The surface this minibinder covers on a KGK family protein from Nostocaceae combines the edge of a β-strand with a largely hydrophobic patch beside it. The binder's first strand pairs with that edge, and its helix lies across the patch. Nothing here is measured in a lab: structures and outcomes alike are computed.

Target: MKNKCILLDCVDDVVLFEKDTYKISRLRELLIQQFIKKWRQEIRTYKTQLTNDSVGSLFANISAGDESIPFSEVKLNAVKDCQVLKADGRGWQKGKLEIQIFIYPNINERNNLVIEFYPYEPI

Starting binder: GKKDRTRFELRIRPLEGDTARFELVEVSDNPGVPPKVLASVEAPLSAIQNPALRQAFEILLEIFN

The predicted pose of the binder on its target:
Amino acid sequence: MKNKCILLDCVDDVVLFEKDTYKISRLRELLIQQFIKKWRQEIRTYKTQLTNDSVGSLFANISAGDESIPFSEVKLNAVKDCQVLKADGRGWQKGKLEIQIFIYPNINERNNLVIEFYPYEPI
Amino acid sequence: GKKDRTRFELRIRPLEGDTARFELVEVSDNPGVPPKVLASVEAPLSAIQNPALRQAFEILLEIFN
Repeated sequence: MKNKCILLDCVDDVVLFEKDTYKISRLRELLIQQFIKKWRQEIRTYKTQLTNDSVGSLFANISAGDESIPFSEVKLNAVKDCQVLKADGRGWQKGKLEIQIFIYPNINERNNLVIEFYPYEPI
Repeated sequence: GKKDRTRFELRIRPLEGDTARFELVEVSDNPGVPPKVLASVEAPLSAIQNPALRQAFEILLEIFN
């Protein structure tokens, strides 16, 4: 099993998606800002206008069919093809970036953002 | 006992289009018991019947666009 998970926590590391390039510190900042903005965004039901719920207010009891489940954790996980440039002289490395957002709607834990890089080529 | 309490986690991965993978996971407070995936389904967000919840996931997953 290749052990190629690389934490992108150096402020000078750079990620390239198709045509957009980000320093990792800026990417983290943008993702956090977008999460907060989306979390607070108003939800409008098509059947009523009596109350305006936010995205965040709905996560306390997520419905699946006829059941409501008070999840302790909701994890959002996205994987994107990318290239990463670390300040180690190896140049751009192609791979996958995994972005994970951990949300804790029903327990006392802080939300968390984890970004990991999985290169396609062994190092 | 308290250390044997069961909790549920929801794991969501966007796929192509409006499709996502949804996983229901059972987690025990007992550290010797690993998490168990109870169900895994790939479905479009439009299949979520609760319109408020569907909008919430659509909005939140836009973070990854």

## Design 1: positions 12 and 61

Carrying p.Ile12Val/p.Leu61Phe, the binder is predicted to bind worse than the starting design. Strand residue Val12 keeps isoleucine's backbone pairing and its contact with target Leu76, while helix position 61 loses only a glancing touch. These contacts do not clearly explain the decline.

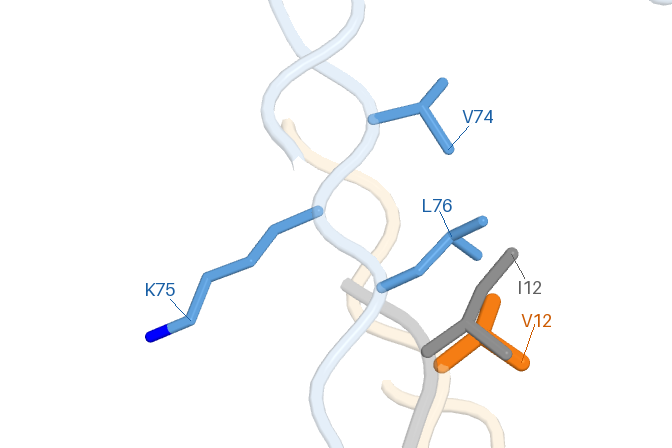
Mutation p.Ile12Val (old side chain gray, new orange) beside target Val74, Lys75 and Leu76 (blue). These views use one predicted model apiece and draw its polar contacts as dashes; the description keeps to bonds found in a majority of the models.

## Design 2: positions 8, 9 and 37

The p.Phe8Tyr/p.Glu9Phe/p.Val37Ile variant shows reduced predicted binding. Binder Tyr8 still rests on target Ile69 and Phe71 but loses a hydrogen bond to target Ser72. Binder Phe9 meets target Ser72 and Glu73, and position 37 stays outside the interface. No single cause stands out.

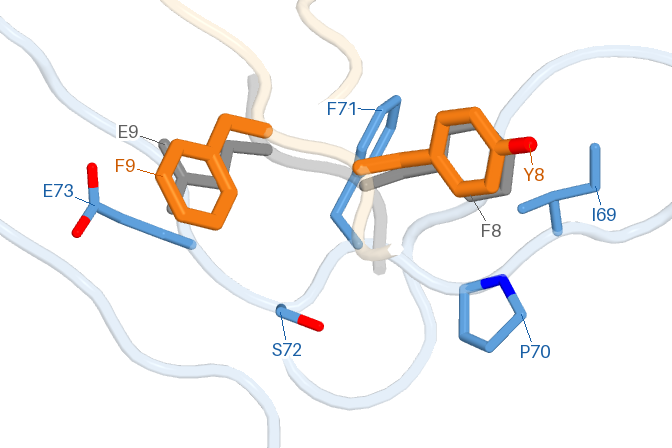
Mutations p.Phe8Tyr/p.Glu9Phe along target Ile69 to Glu73.

## Design 3: positions 24, 53 and 57

For p.Leu24Phe/p.Leu53Met/p.Phe57Asn, predicted affinity declines steeply. The original side chains touch target Phe71, Ile62 and Phe59, respectively. The variant cannot be placed reliably, so disrupted hydrophobic packing is only a plausible explanation.

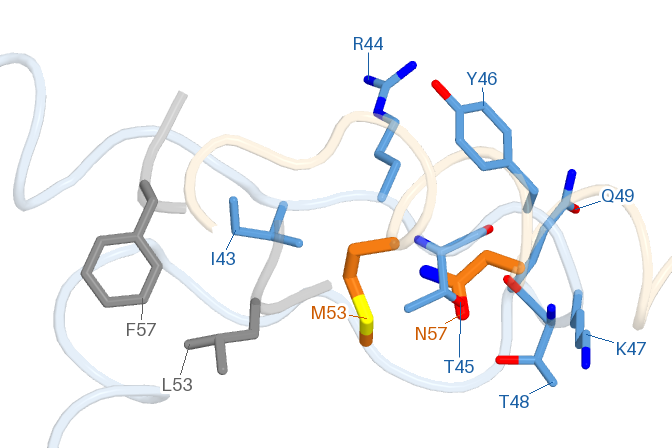
Mutations p.Leu53Met/p.Phe57Asn, laid onto the earlier pose, with target Ile43 to Gln49.

## Design 4: positions 10 and 12

In the prediction, p.Leu10Thr/p.Ile12Val appears highly detrimental to binding. Both positions lose their backbone pairing and their hold on target Phe71, Val74 and Leu76. The binder shifts, pairing through its Leu38 and Ser40 instead. The smaller side chains may anchor the first strand too weakly.

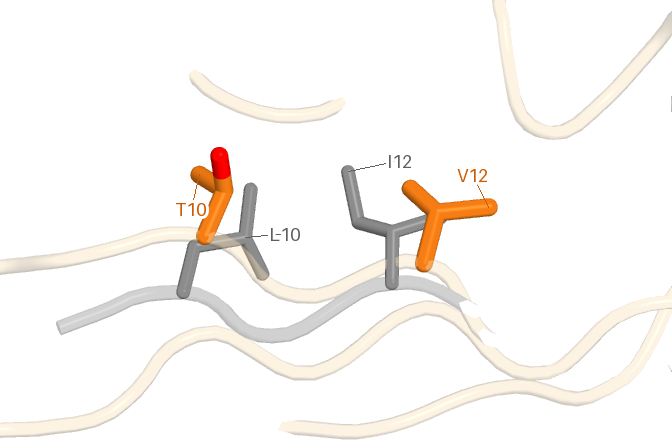
Mutations p.Leu10Thr/p.Ile12Val, with the old binder laid onto the new pose.

## Design 5: positions 9 and 14

Now, with p.Glu9His/p.Pro14Lys, predicted binding gets better. Binder Glu9 sits near the similarly negative target Glu73; histidine removes that likely repulsion and hydrogen-bonds to target Ser72. Binder Lys14 trades proline's contact with target Ala78 for backbone pairing with target Asn77, plausibly using the amide hydrogen that proline lacks. Either could be responsible, and both carry forward into the best design so far.

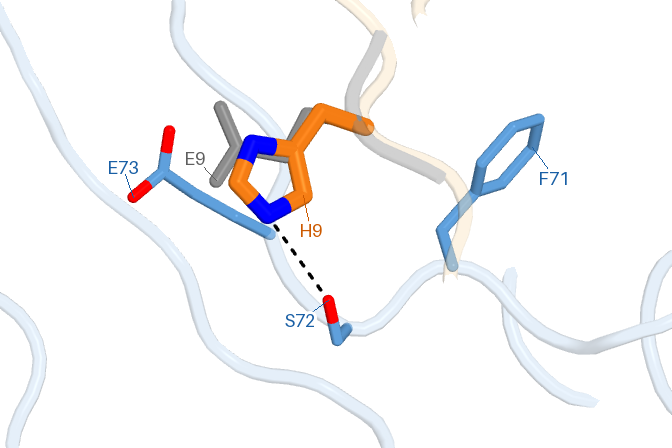
Mutation p.Glu9His beside target Phe71, Ser72 and Glu73.

## Design 6: positions 8, 59 and 64

Judged against the best design so far, p.Phe8Tyr/p.Ile59Asn/p.Phe64Asn confers greatly diminished predicted binding. Binder Tyr8 preserves its contacts, but in the helix Asn59 lets go of target Gln41 and Val55. Binder Asn64 leaves the pocket formed by target Leu76, Ala78, Ile99 and Ile101, touching only Lys80. Small polar amides probably suit these mostly greasy surfaces poorly.

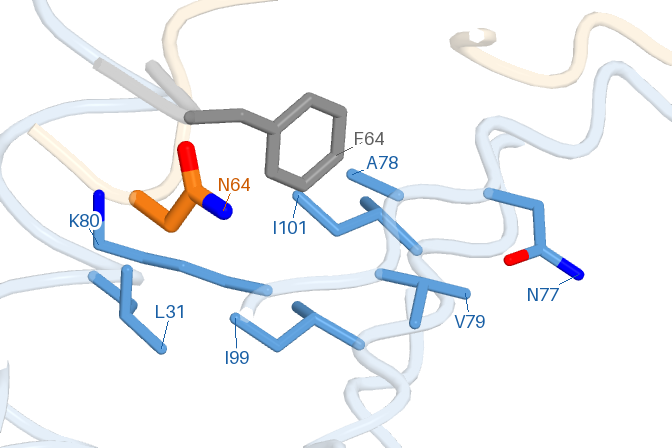
Mutation p.Phe64Asn near target Ala78, Lys80, Ile99 and Ile101.

## Design 7: positions 10, 12 and 64

Carrying p.Leu10Val/p.Ile12Phe/p.Phe64Leu, the binder is expected to bind far worse. Its Val10 no longer reaches target Val74, its Phe12 retains isoleucine's partners, and its Leu64 stays in the pocket without the backbone hydrogen bond to target Lys80. All remain hydrophobic, so shape may matter, though these modest changes hardly explain so large a drop.

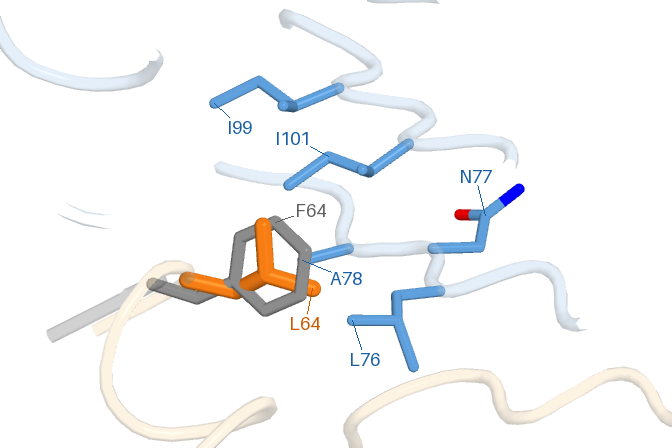
Mutation p.Phe64Leu among target Leu76, Ala78, Ile99 and Ile101.

## Design 8: positions 8, 63 and 64

The p.Phe8Met/p.Ile63Lys/p.Phe64His variant shows sharply reduced modelled binding. Binder Met8 keeps phenylalanine's contacts, but Lys63 abandons target Gln34, Phe35, Lys38 and Ile101, and binder His64 vacates the pocket. The salt bridge from binder Glu62 to target Lys38 also disappears. Charge and polarity seem to loosen the helix end.

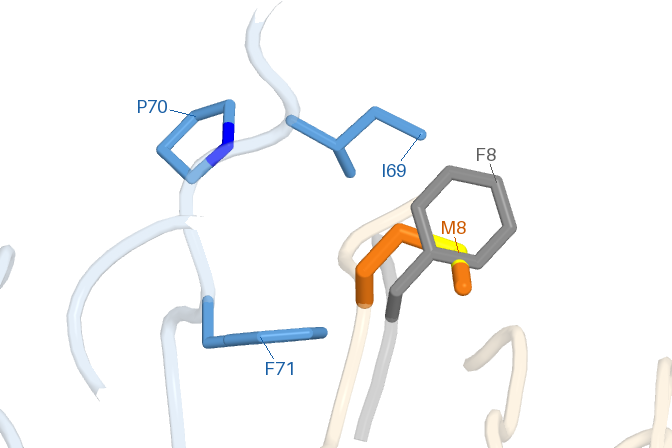
Mutation p.Phe8Met beside target Ile69, Pro70 and Phe71.

## Design 9: positions 10 and 11

For p.Leu10Glu/p.Arg11Glu, computed affinity declines. Reversing the charge of binder Arg11 could attract nearby target Lys75, yet both positions disengage and the binder pairs through its Ser40 and Glu42 instead. The likely problem is burying a carboxylate where leucine meets target Phe71 and Val74.

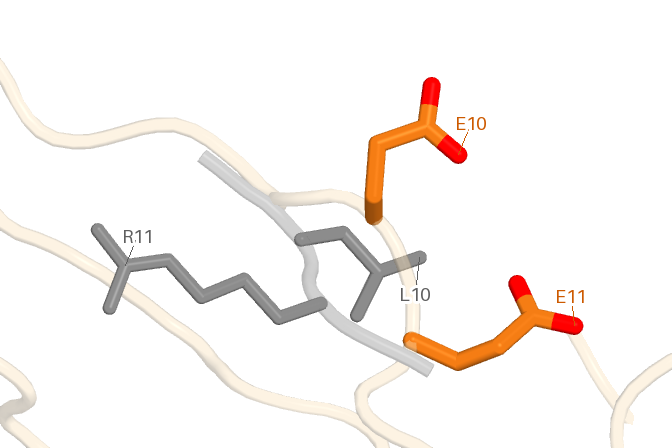
Mutations p.Leu10Glu/p.Arg11Glu, with the old binder laid onto the new pose.

## Design 10: positions 8, 24 and 53

As modelled, p.Phe8Gln/p.Leu24Gln/p.Leu53Ala appears severely detrimental to binding. These positions largely surrender their packing against target Ile69, Phe71 and Ile62. The binder's strand slides, bringing its Leu10 onto target Ile69, which suggests that the hydrophobic cluster keeps the strands aligned.

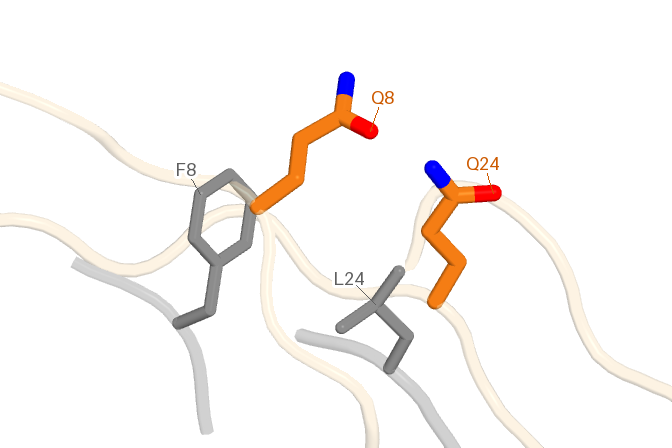
Mutations p.Phe8Gln/p.Leu24Gln, with the old binder laid onto the new pose.

## Design 11: positions 7 and 8

When it comes to p.Arg7Ile/p.Phe8Met, predicted binding stays about where it is. Binder Ile7 only grazes arginine's partner, target Ser72, while Met8 still covers target Ile69 and Phe71. An aromatic ring seems unnecessary here. Neither mutation is kept.

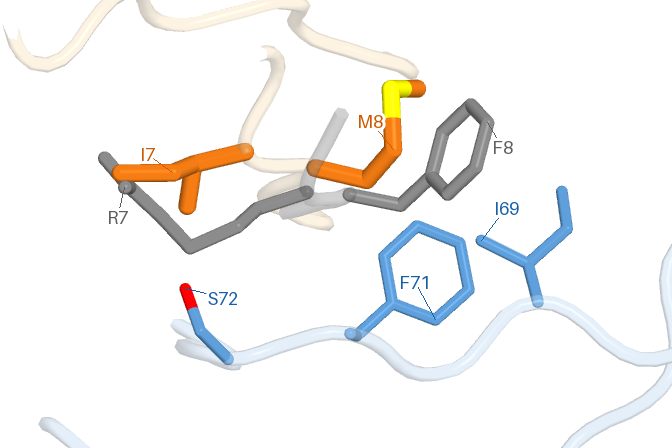
Mutations p.Arg7Ile/p.Phe8Met near target Ile69, Phe71 and Ser72.

## Design 12: positions 8 and 63

Against the best design so far, p.Phe8Tyr/p.Ile63Thr confers essentially no change in predicted binding. Binder Tyr8 packs as phenylalanine does. Binder Thr63 loses target Lys38 and Ile101 but retains Gln34 and Phe35, perhaps because it branches like isoleucine. The pair is set aside.

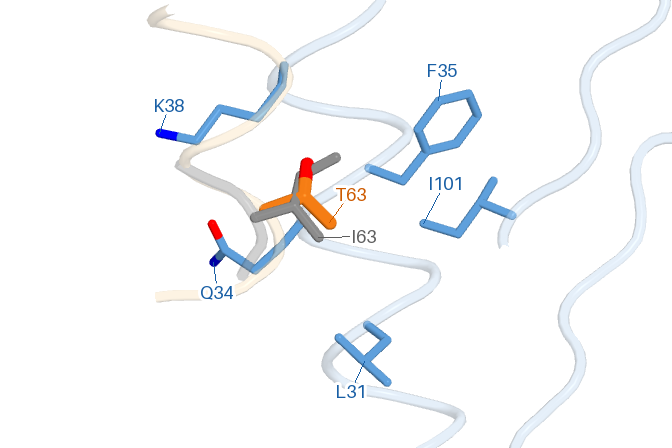
Mutation p.Ile63Thr near target Gln34, Phe35, Lys38 and Ile101.

## Design 13: positions 24, 60 and 64

Carrying p.Leu24Lys/p.Leu60Val/p.Phe64Asn, the binder is predicted to bind much worse. Beforehand, its Leu60 nestles among target Phe35, Trp39, Val55, Phe59 and Leu76, its Leu24 meets target Phe71, and its Phe64 fills the pocket. No dependable arrangement emerges afterwards, possibly because several hydrophobic anchors weaken together.

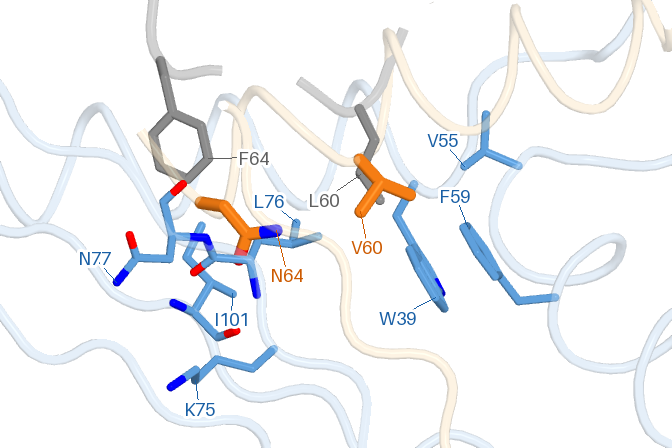
Mutations p.Leu60Val/p.Phe64Asn, laid onto the earlier pose, with target Trp39, Phe59, Leu76 and Ile101.

## Design 14: positions 10 and 52

In the prediction, p.Leu10Met/p.Ala52Val appears largely inconsequential for binding. Binder Met10 loses target Val74 but maintains backbone pairing and contact with target Phe71. Binder Val52 firms up a faint touch on target Ile43. These small changes may offset each other, and neither is retained.

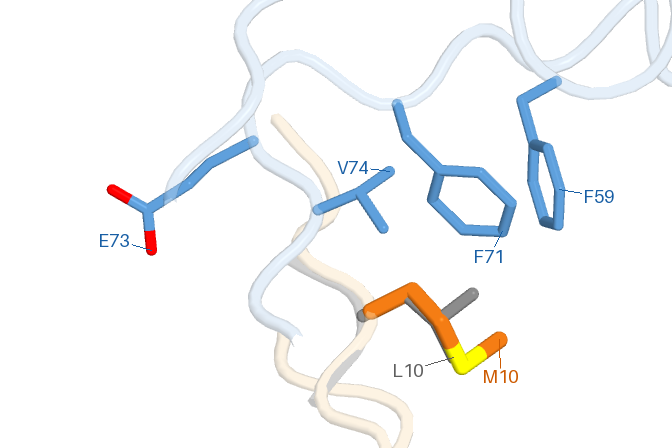
Mutation p.Leu10Met among target Phe59, Phe71, Glu73 and Val74.

## Design 15: positions 13, 56 and 57

Now, with p.Arg13Gln/p.Ala56Gly/p.Phe57Ala, modelled binding gets better. Binder Gln13 rests on target Asn77, as arginine does. In the helix, Gly56 and Ala57 now only brush target Val55 and Phe59, while binder Ile12 and Leu53 gain contact with that same Phe59. Less bulk may let the neighbours settle around its ring, although some packing is lost elsewhere and no mutation is tested alone. All three join the best design so far.

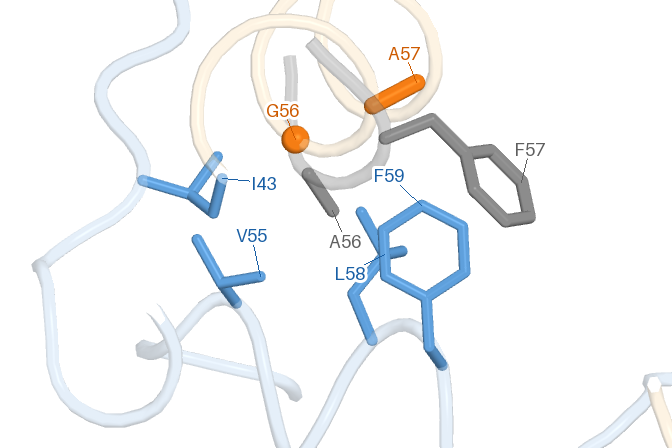
Mutations p.Ala56Gly/p.Phe57Ala facing target Ile43, Val55, Leu58 and Phe59.

## Design 16: positions 8, 56 and 59

Judged against this new best, p.Phe8Glu/p.Gly56Ser/p.Ile59Val gives reduced predicted binding. Binder Ser56 meets target Val55 and Phe59, and binder Val59 keeps isoleucine's partners. Binder Glu8, however, loses target Phe71 and backbone pairing with Ser72, and the strand slips. The similar slip with glutamine points to position 8 as the likely cause.

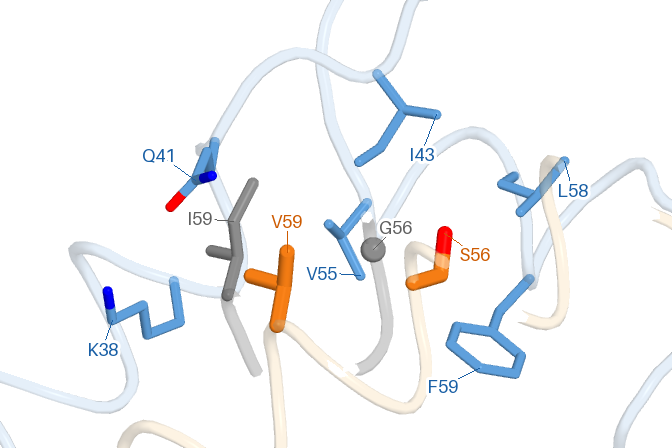
Mutations p.Gly56Ser/p.Ile59Val near target Lys38, Gln41, Val55 and Phe59.

## Design 17: positions 8 and 13

With p.Phe8Met/p.Gln13Tyr, predicted binding holds roughly steady. Binder Met8 again preserves phenylalanine's contacts. Binder Tyr13 stays on target Asn77 and also reaches target Lys75, without evident net benefit. Neither is carried forward.

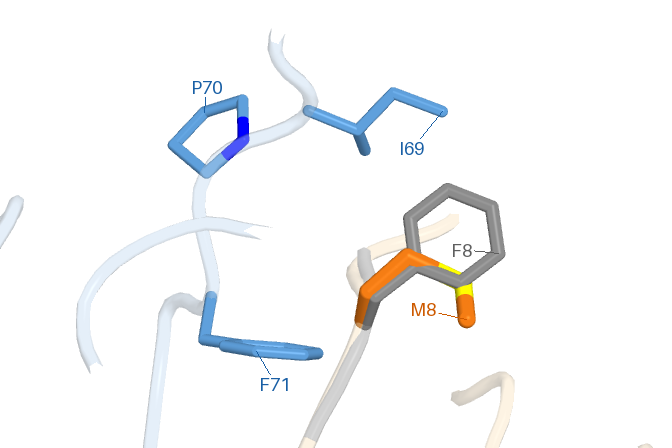
Mutation p.Phe8Met with target Ile69, Pro70 and Phe71.

## What the predictions favor

The best overall is design 15, which carries p.Glu9His/p.Arg13Gln/p.Pro14Lys/p.Ala56Gly/p.Phe57Ala. Its interface is modelled with confidence, and it is predicted to bind far better than the start.

Final binder: GKKDRTRFHLRIQKLEGDTARFELVEVSDNPGVPPKVLASVEAPLSAIQNPALRQGAEILLEIFN

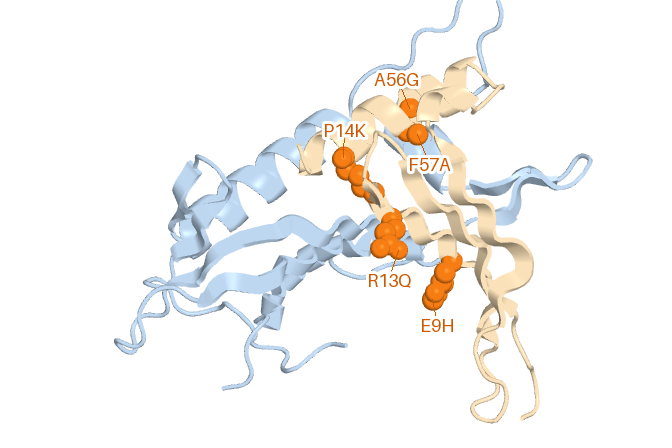
The final complex, target pale blue and binder pale orange, with mutated side chains as orange spheres.

The predictions favor a binder strand paired with target Ser72 to Asn77 and anchored by hydrophobic side chains at binder positions 8, 10 and 12, with Leu24 alongside. Position 8 accepts phenylalanine, tyrosine or methionine, position 10 accepts leucine or methionine, and the best designs keep Ile12. Removing the acid at position 9 together with the proline at 14 appears helpful.

On the binder's helix, they favor hydrophobic Ile59 and Leu60, isoleucine or threonine at 63, and Phe64 in its pocket. Small residues at 56 and 57, introduced with Gln13, seem to leave useful room around target Phe59. Avoid charged or small polar side chains at binder positions 8, 10, 24 and 64: every design carrying one, always alongside other mutations, is predicted to bind worse.